Changing an antibody against a bacterial DUF3969 family protein

The starting design is an antibody Fv whose heavy chain (HC) and light chain (LC) sit on a mostly helical, acidic face of a bacterial DUF3969 family protein. All structures and binding effects here are predicted; none is measured.

Target: MKISINADDLDQFKFFLNTLLLGGVTALLQKKANIDDIEYLMFGPKSIELLKLIPVEPVYSDLIHQGTEIEDIASLLPGELNNYLESLQEAILHNYQSISLSKQDPVKITLFFDKTEYLVK

Starting design: VH: EVQLVESGGGLVQPGGSLRLSCAASGFTYSIPYMHWVRQAPGKGLEWVASINVDSGKTYYADSVKGRFTISADTSKNTAYLQMNSLRAEDTAVYYCARSYFPSFFRYWGQGTLVTVSS VL: DIQMTQSPSSLSASVGDRVTITCRASQSVVRQLAWYQQKPGKAPKLLIYSADRLESGVPSRFSGSRSGTDFTLTISSLQPEDFATYYCQQALIYPLTFGQGTKVEIK

This is the structural model for those sequences.
């Protein structure tokens, strides 16, 4: 199963990425997801490689790098984990102030399953 | 381009007060943390205070707690450091800095000198 | 409070030399460590964040590494513009703390 994201401009991409990061970090804060699953999903080498291709503000790559440290903090400094996750969440929430969505070009998700394509509007 | 400009430094007697300002310009996007870092003449760097402009959460070094107050005016993109009950050991160049997180200081001003002497 | 101990406090080197500066944290800071360069009369400049990540616009001769609570800044081939004072800083726990600095001087 393969899922593709199609964003026509940087603000659409930033809105989608920021919202995905918010969901992941919030799920960790609410203890509703495993750290390993969230790190594998969004705080790994694939996400870092994606951001090398896209000229967005440094905060987005910085968020990904900070996310790679969550498991280490949980194991070595568990008393700092919630503060660390809260600081990530605060940065993610702040980023919405700098994202300007055009009503003419909304963020779209295109789903691909092998040889079948679905548009999500 | 991106600039942070400190002002308000000067000579003050012990027990006096000063208010430092840090005006930011050239940012095409908002950055939530503002910091003050000081450096005494011939000495190293010392973190003084931080504020998150969204939450209003503030953090202070023990050496300045109760005497210094960090604040921000987001409409002016400016941070402030109110320094009361100044002591000779507060003599330093005061740098402002900004960051996306509470910790890594990516953007720095040029510093303003505060001299506290009797 | 987390104390950051830099070594050496100063060193002399020639252009082209490999320079290594170390920093030890008094407790784990995971990879939440930054390195700064400061030239006389100037503000500090971020070189390395998250222990080993090179800041944009910083030359690739600079690198950082971590082994436990020991952190290293390496300059692979020293250039004339690299003579400065270098500071490490832990970026995890308030109060944020800096090392005492390492002055790199021309031999």
């Amino acid at each position: 199963m393969k899922i593709s994201i199609n964003a026509d401009d940087l603000d659409q991409f930033k809105f989608f990425l920021n919202t995905l990061l918010l969901g992941g970090v919030t799920a960790l804060l609410q203890k509703k997801a495993n750290i390993d699953d969230i790190e594998y999903l969004m705080f790994g080498p694939k996400s870092i490689e994606l951001l090398k291709l896209i000229p967005v503000e440094p905060v987005y790559s910085d968020l990904i790098h900070q996310g790679t440290e969550i498991e280490d903090i949980a194991s070595l400094l568990p008393g700092e984990l919630n503060n660390y996750l809260e600081s990530l969440q605060e940065a993610i929430l702040h980023n919405y102030q700098s994202i300007s969505l055009s009503k003419q070009d909304p963020v779209k998700i295109t789903l691909f399953f092998d040889k079948t394509e679905y548009l999500v509007k | 381009e991106v600039q942070l400009v400190e002002s308000g430094g000067g000579l003050v007697q012990p027990g006096g007060s000063l208010r430092l300002s840090c005006a930011a310009s050239g940012f095409t996007y908002s950055i939530p943390y503002m910091h003050w870092v000081r450096q005494a003449p011939g000495k190293g760097l010392e973190w003084v205070a931080s504020i998150n402009v969204d939450s209003g959460k503030t953090y202070y070094a023990d050496s300045v707690k109760g005497r210094f107050t960090i604040s921000a005016d987001t409409s002016k993109n400016t941070a402030y450091l109110q320094m009361n009950s100044l002591r000779a050991e507060d003599t330093a160049v005061y740098y402002c800095a900004r960051s996306y997180f509470p910790s890594f200081f990516r953007y720095w001003g040029q510093g303003t000198l505060v001299t506290v002497s009797s | 409070d987390i104390q950051m101990t830099q070594s050496p406090s100063s060193l002399s080197a020639s252009v082209g030399d490999r320079v290594t500066i170390t920093c030890r944290a008094s407790q784990s800071v995971v990879r939440q460590l930054a390195w700064y360069q400061q030239k006389p009369g100037k503000a500090p400049k971020l070189l390395i964040y998250s222990a080993d990540r090179l800041e944009s616009g910083v030359p690739s001769r600079f690198s950082g590494s971590r082994s436990g609570t020991d952190f290293t800044l390496t300059i692979s081939s020293l250039q004339p513009e690299d003579f400065a004072t270098y500071y490490c800083q832990q970026a995890l726990i308030y109060p944020l703390t800096f090392g005492q600095g390492t002055k790199v001087e021309i031999k």

Numbering runs sequentially along each chain, and residues without HC or LC belong to the target. HC CDR-H1 and CDR-H2 gather around His94, CDR-H3 lies between Val59 and Ala91, and LC CDR-L1 covers Glu69 to Leu76. Each variant is compared with the incumbent, the best design so far.

Does predicted binding rise after HC Ser30Thr + HC Pro32Arg + LC Val30Ile? The serine hydrogen-bonds to His94 and Ser98, the proline rests against His94, and the valine against Asp72, Ile73 and Leu76.

No, it falls. The variant cannot be placed reliably on the target. All three side chains grow, so crowding is possible, but no single change can be blamed.

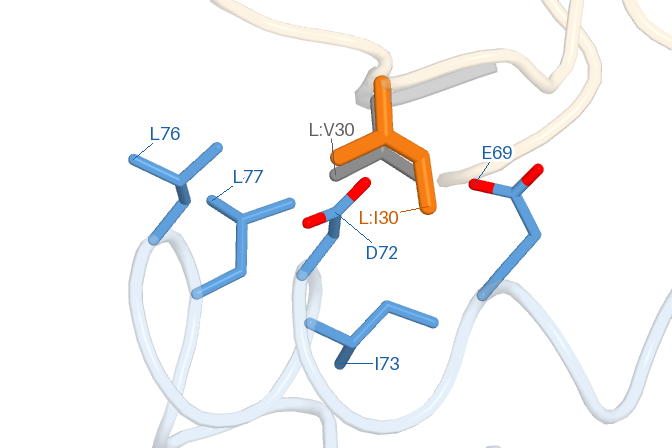
LC Val30Ile near Asp72, Ile73 and Leu76, with the old side chain gray, the new one orange and target residues blue. Dashes in these pictures mark polar contacts in a single prediction; the text goes by what most predictions agree on, which may be fewer bonds.

Does HC Arg106Tyr + LC Val30Asn + LC Arg31Ser tend to improve or spoil modelled binding? HC Arg106, in CDR-H3, forms a salt bridge with Asp62, LC Arg31 pairs with Glu69 and Asp72, and the valine covers Ile73 and Leu76.

It tends to spoil it, badly. No dependable binding position emerges. Removing two positive charges from an acidic interface is a likely cause, though the loss of the nonpolar valine may contribute.

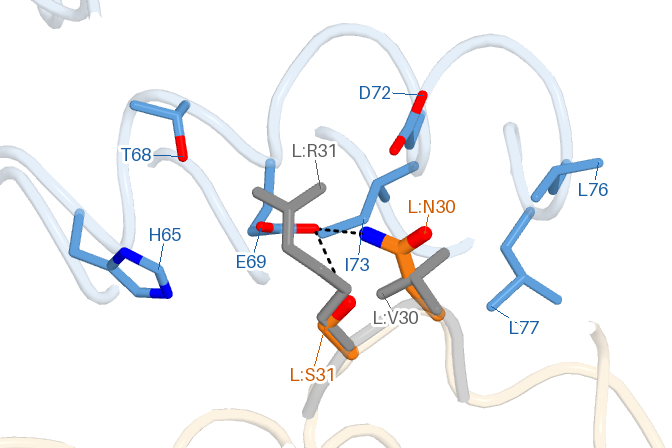
LC Val30Asn + LC Arg31Ser near Glu69, Asp72 and Ile73.

Does HC Tyr29His give better predicted affinity than the incumbent has? This CDR-H1 tyrosine leans on Glu57.

No, about equal affinity. Histidine keeps that contact and adds Ser98, while LC Arg31 loses its salt bridge to Asp72. A smaller ring seems adequate here.

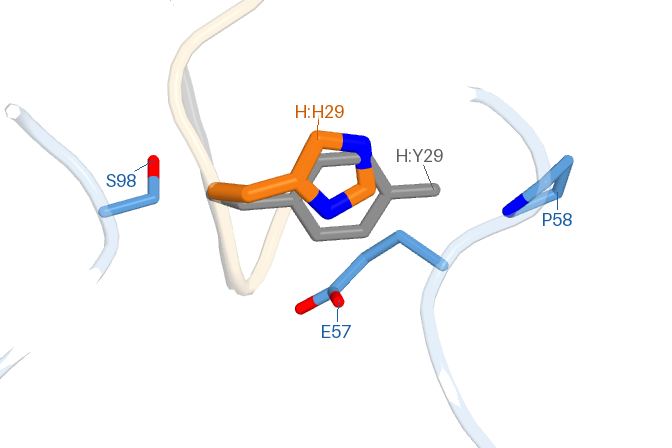
HC Tyr29His with Glu57, Pro58 and Ser98.

Is HC Tyr100Phe expected to let the binder engage more strongly? The CDR-H3 tyrosine lies against Val59.

No, about as strongly. Phenylalanine touches both Pro58 and Val59, suggesting that the hydroxyl adds little beside this nonpolar pair.

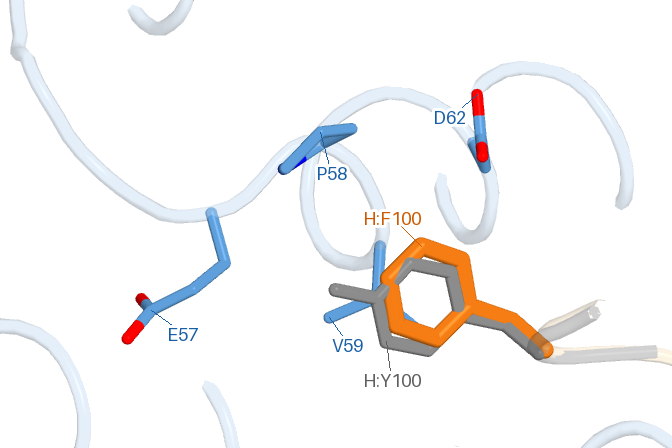
HC Tyr100Phe beside Pro58 and Val59.

Is LC Ser28Tyr a predicted gain in affinity? The CDR-L1 serine only grazes Leu76 and Leu77.

No, affinity is essentially unchanged. The ring settles against Leu76, but the LC Arg31 bridge to Asp72 disappears, perhaps offsetting any benefit.

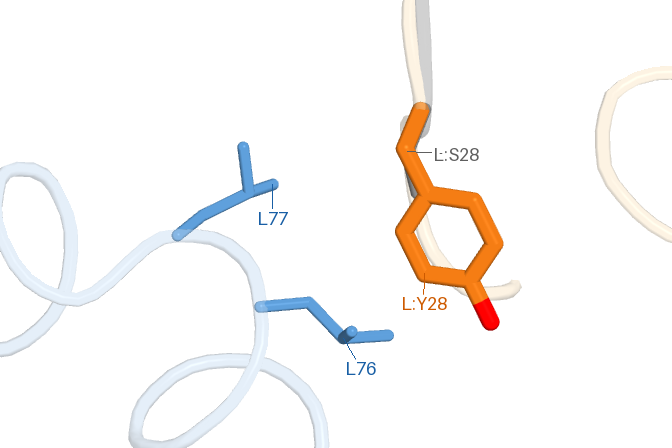
LC Ser28Tyr beside Leu76 and Leu77.

What verdict does HC Pro32Val earn for computed binding? The proline contacts His94.

Neutral; binding is flat. Valine, similar in size, reaches nothing new, and HC Lys57 loses its salt bridge with Glu90.

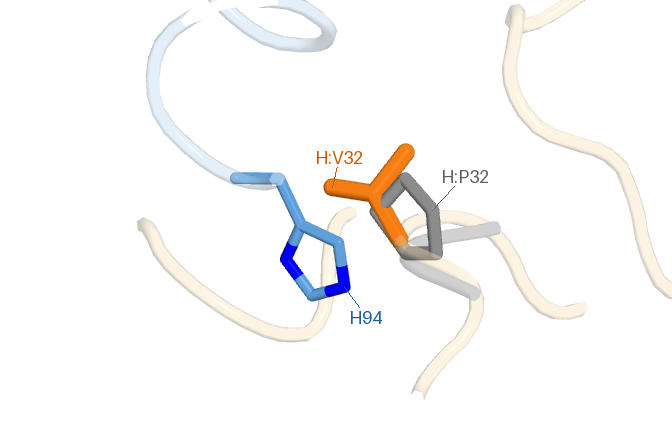
HC Pro32Val beside His94.

Does predicted binding rise after HC Pro32Leu? Again the change replaces the proline resting on His94.

Yes, it rises, and this variant becomes the incumbent. Leucine spans Glu90, Ala91 and His94, and HC Asn52 gains a hydrogen bond to Glu90. Its nonpolar reach, longer than valine's, probably fills space along the helix. The gain comes despite lost salt bridges from HC Lys57 to Glu90 and LC Arg31 to Asp72.

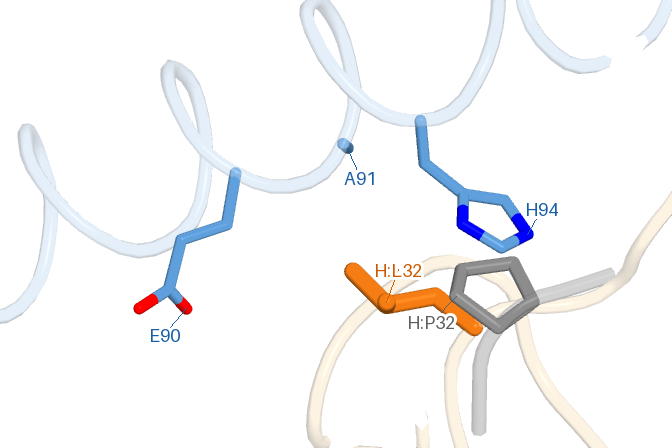
HC Pro32Leu with Glu90, Ala91 and His94.

Does LC Ser28Arg tend to improve or spoil modelled binding? The serine still just brushes Leu76 and Leu77.

It seems to do neither. Arginine lies against Leu77 without finding an acidic partner, and LC Gln32 gains packing against Tyr84. Extra contact from this edge position appears to matter little.

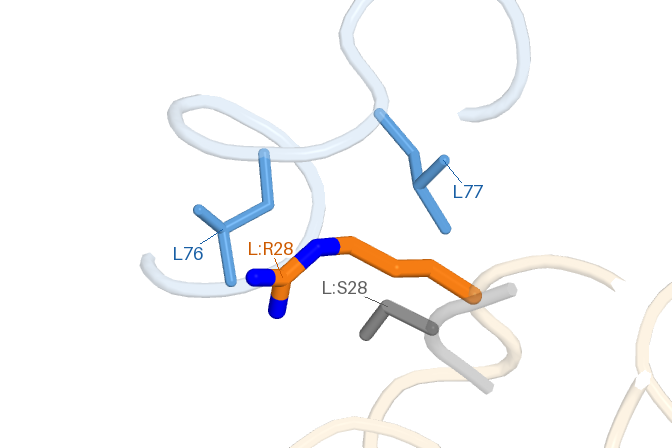
LC Ser28Arg beside Leu76 and Leu77.

Does HC Ile31Asn give better predicted affinity than the incumbent has? This CDR-H1 isoleucine hardly touches His94.

No, about equal affinity. Asparagine is just as distant. HC Tyr100 gains contacts with Ala91, His94 and the Asn95 backbone, while HC Tyr33 loses its hydrogen bond to Glu90, so the shifts may cancel.

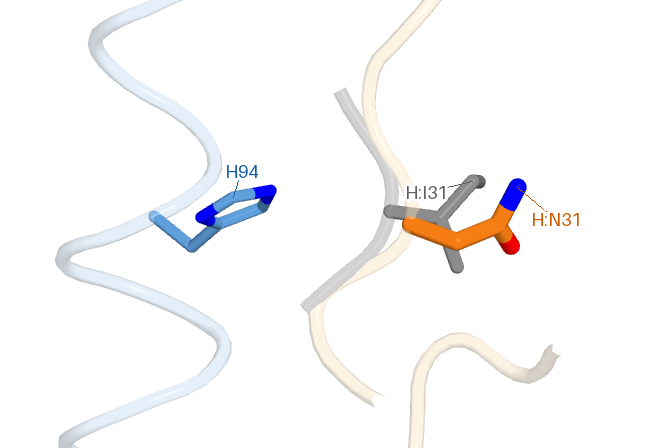
HC Ile31Asn near His94.

Is LC Val29Ile expected to let the binder engage more strongly? This CDR-L1 valine has no lasting contact with the target.

No, about as strongly. Isoleucine makes none either, so its extra carbon presumably has nothing to offer the interface.

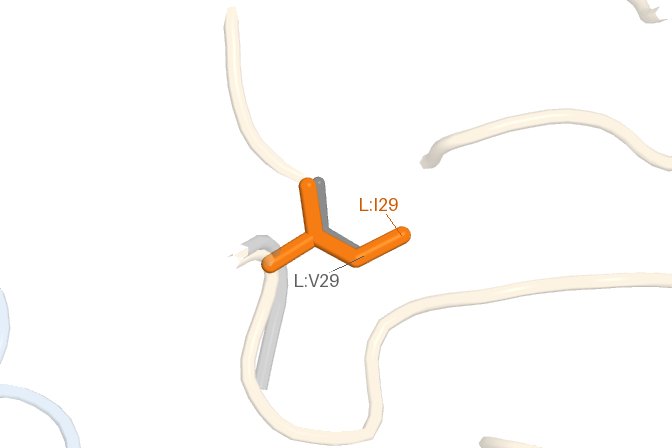
LC Val29Ile, with no target residue close enough to draw.

Is HC Tyr100Lys a predicted gain in affinity? The tyrosine sits against Val59.

No, it reduces affinity, and the incumbent stays. Lysine keeps the Val59 contact and hydrogen-bonds to Asn95, while LC Tyr49 loses its bond to Asp62. A positive charge may fit poorly here, but the contacts do not clearly explain the drop.

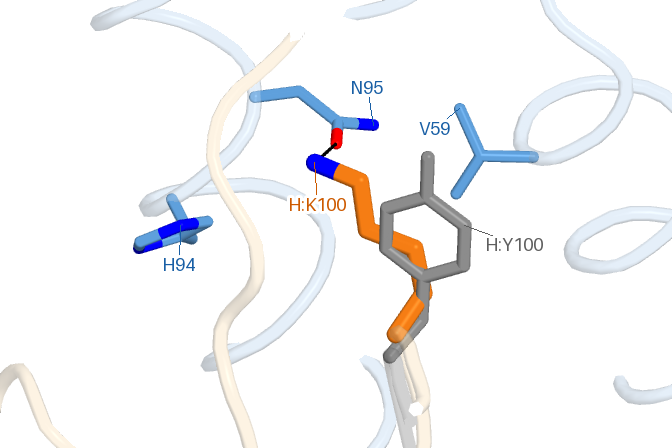
HC Tyr100Lys with Val59, His94 and Asn95.

What verdict does HC Tyr100Glu + HC Phe101Ser + LC Ser28Thr earn for computed binding? The tyrosine meets Val59, the serine skims Leu76 and Leu77, and the CDR-H3 phenylalanine nestles among Asp62, Leu63, Gln66, Leu88 and Ala91.

Neutral; binding is flat. Glutamate retains Val59 despite nearing the like-charged Asp62, the new serine scarcely reaches Gln66, and threonine touches Leu77. HC Tyr29 and HC Ser30 gain contacts with Pro58 and Gln97 respectively, perhaps compensating for hydrogen bonds lost to Asp62, Gln66 and Glu90. Neither ring appears indispensable.

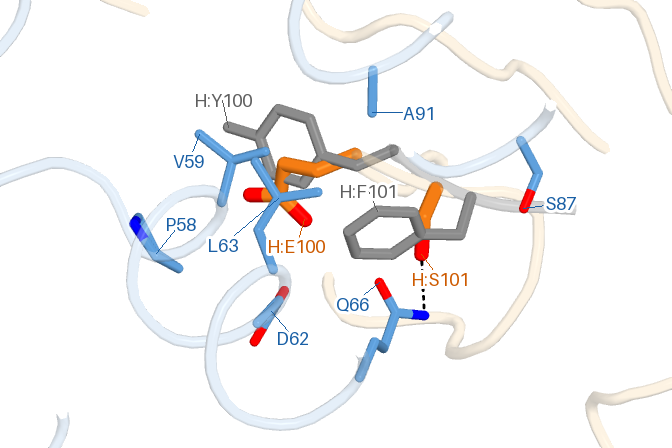
HC Tyr100Glu + HC Phe101Ser with Val59, Asp62 and Gln66.

Does predicted binding rise after HC Phe101Ser alone? The ring occupies the space between Leu63, Gln66, Leu88 and Ala91.

No, it stays flat. The new serine and HC Ser103 both hydrogen-bond to Gln66, and HC Ser30 meets Gln97. These gains may balance the missing ring and the lost bonds from HC Tyr33 to Glu90 and LC Tyr49 to Asp62.

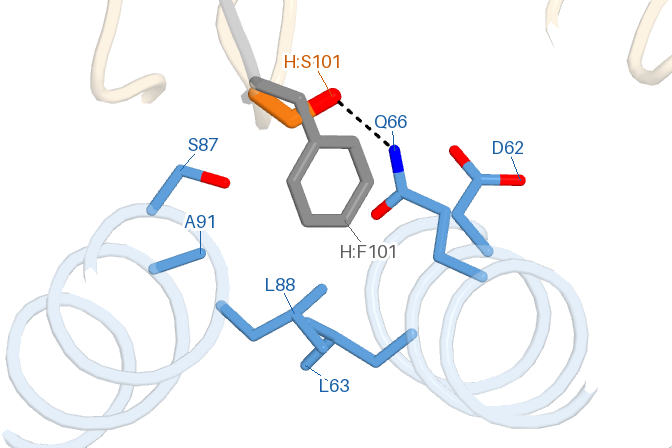
HC Phe101Ser with Leu63, Gln66, Leu88 and Ala91.

Does HC Ser30Pro + HC Ile31Pro + HC Phe101Thr tend to improve or spoil modelled binding? The serine bonds to His94 and Ser98, the isoleucine grazes His94, and the phenylalanine fills the space beside Gln66.

It tends to improve it, and all three changes pass into the new incumbent. HC Pro30 keeps a backbone hydrogen bond to His94, HC Pro31 remains peripheral, and threonine both touches and hydrogen-bonds to Gln66. HC Tyr29 now also reaches Val59, Tyr60 and Asn95, though HC Tyr33 and LC Tyr49 lose their bonds to Glu90 and Asp62. The prolines may stiffen CDR-H1 in a useful shape, but the credit cannot be divided among the changes.

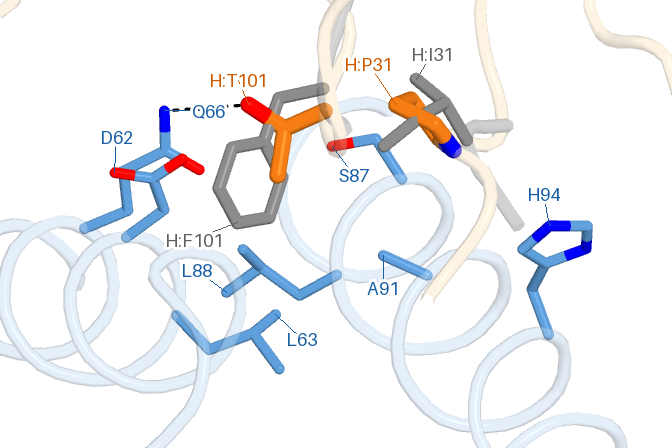
HC Ile31Pro + HC Phe101Thr with Gln66, Ala91 and His94.

Does HC Asp54Ile give better predicted affinity than the incumbent has? This CDR-H2 aspartate rests against His94 and hydrogen-bonds to it.

No, much poorer affinity. Isoleucine still touches the histidine but cannot hydrogen-bond with its side chain, suggesting that His94 needs a polar partner here.

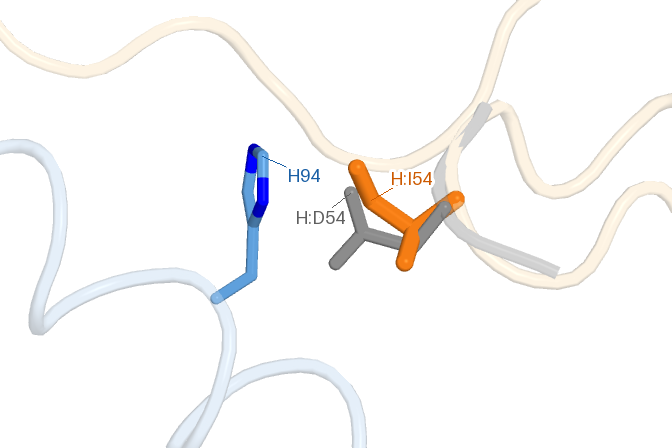
HC Asp54Ile beside His94.

Is HC Tyr29His expected to let this incumbent engage more strongly? The tyrosine now contacts Glu57, Val59, Tyr60, Asn95, Ser98 and Ile99.

No, about as strongly. Histidine keeps Glu57, Asn95 and Ser98, and a new hydrogen bond to Asn95 may make up for its narrower footprint. LC Tyr49 loses a bond to Ser61.

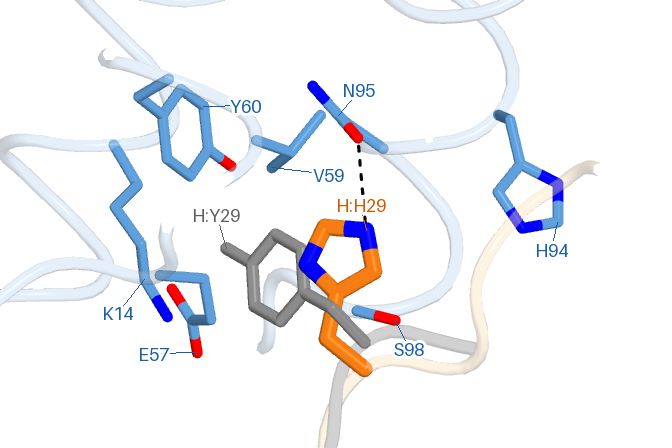
HC Tyr29His with Glu57, Val59, Tyr60, Asn95 and Ser98.

The best design overall carries HC Ser30Pro + HC Ile31Pro + HC Pro32Leu + HC Phe101Thr. Its predicted binding is far better than the starting design's, and its modelled interface is moderately confident.

Final design: VH: EVQLVESGGGLVQPGGSLRLSCAASGFTYPPLYMHWVRQAPGKGLEWVASINVDSGKTYYADSVKGRFTISADTSKNTAYLQMNSLRAEDTAVYYCARSYTPSFFRYWGQGTLVTVSS VL: DIQMTQSPSSLSASVGDRVTITCRASQSVVRQLAWYQQKPGKAPKLLIYSADRLESGVPSRFSGSRSGTDFTLTISSLQPEDFATYYCQQALIYPLTFGQGTKVEIK

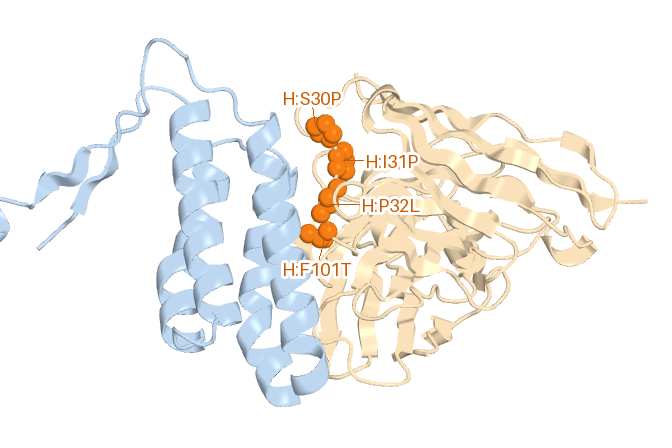
The whole final complex, with the target pale blue, the binder pale orange and the changed side chains as orange spheres.

What does this target want from a binder? The predictions favor leucine at HC 32 to cover Glu90, Ala91 and His94, and aspartate at HC 54 to hydrogen-bond with His94. They favor prolines at HC 30 and HC 31 with threonine at HC 101 facing Gln66, as a set. They also support keeping HC Arg106 against Asp62, LC Arg31 against Glu69 and Asp72, and the nonpolar LC Val30 over Ile73, although these are only changed in groups.

Tyrosine or histidine serves at HC 29, and tyrosine or phenylalanine at HC 100, while the changes at LC 28 and LC 29 bring no predicted gain. The predictions argue against isoleucine at HC 54, lysine at HC 100, enlarging HC 30, HC 32 and LC 30 together with arginine at HC 32, and stripping both arginines along with LC Val30.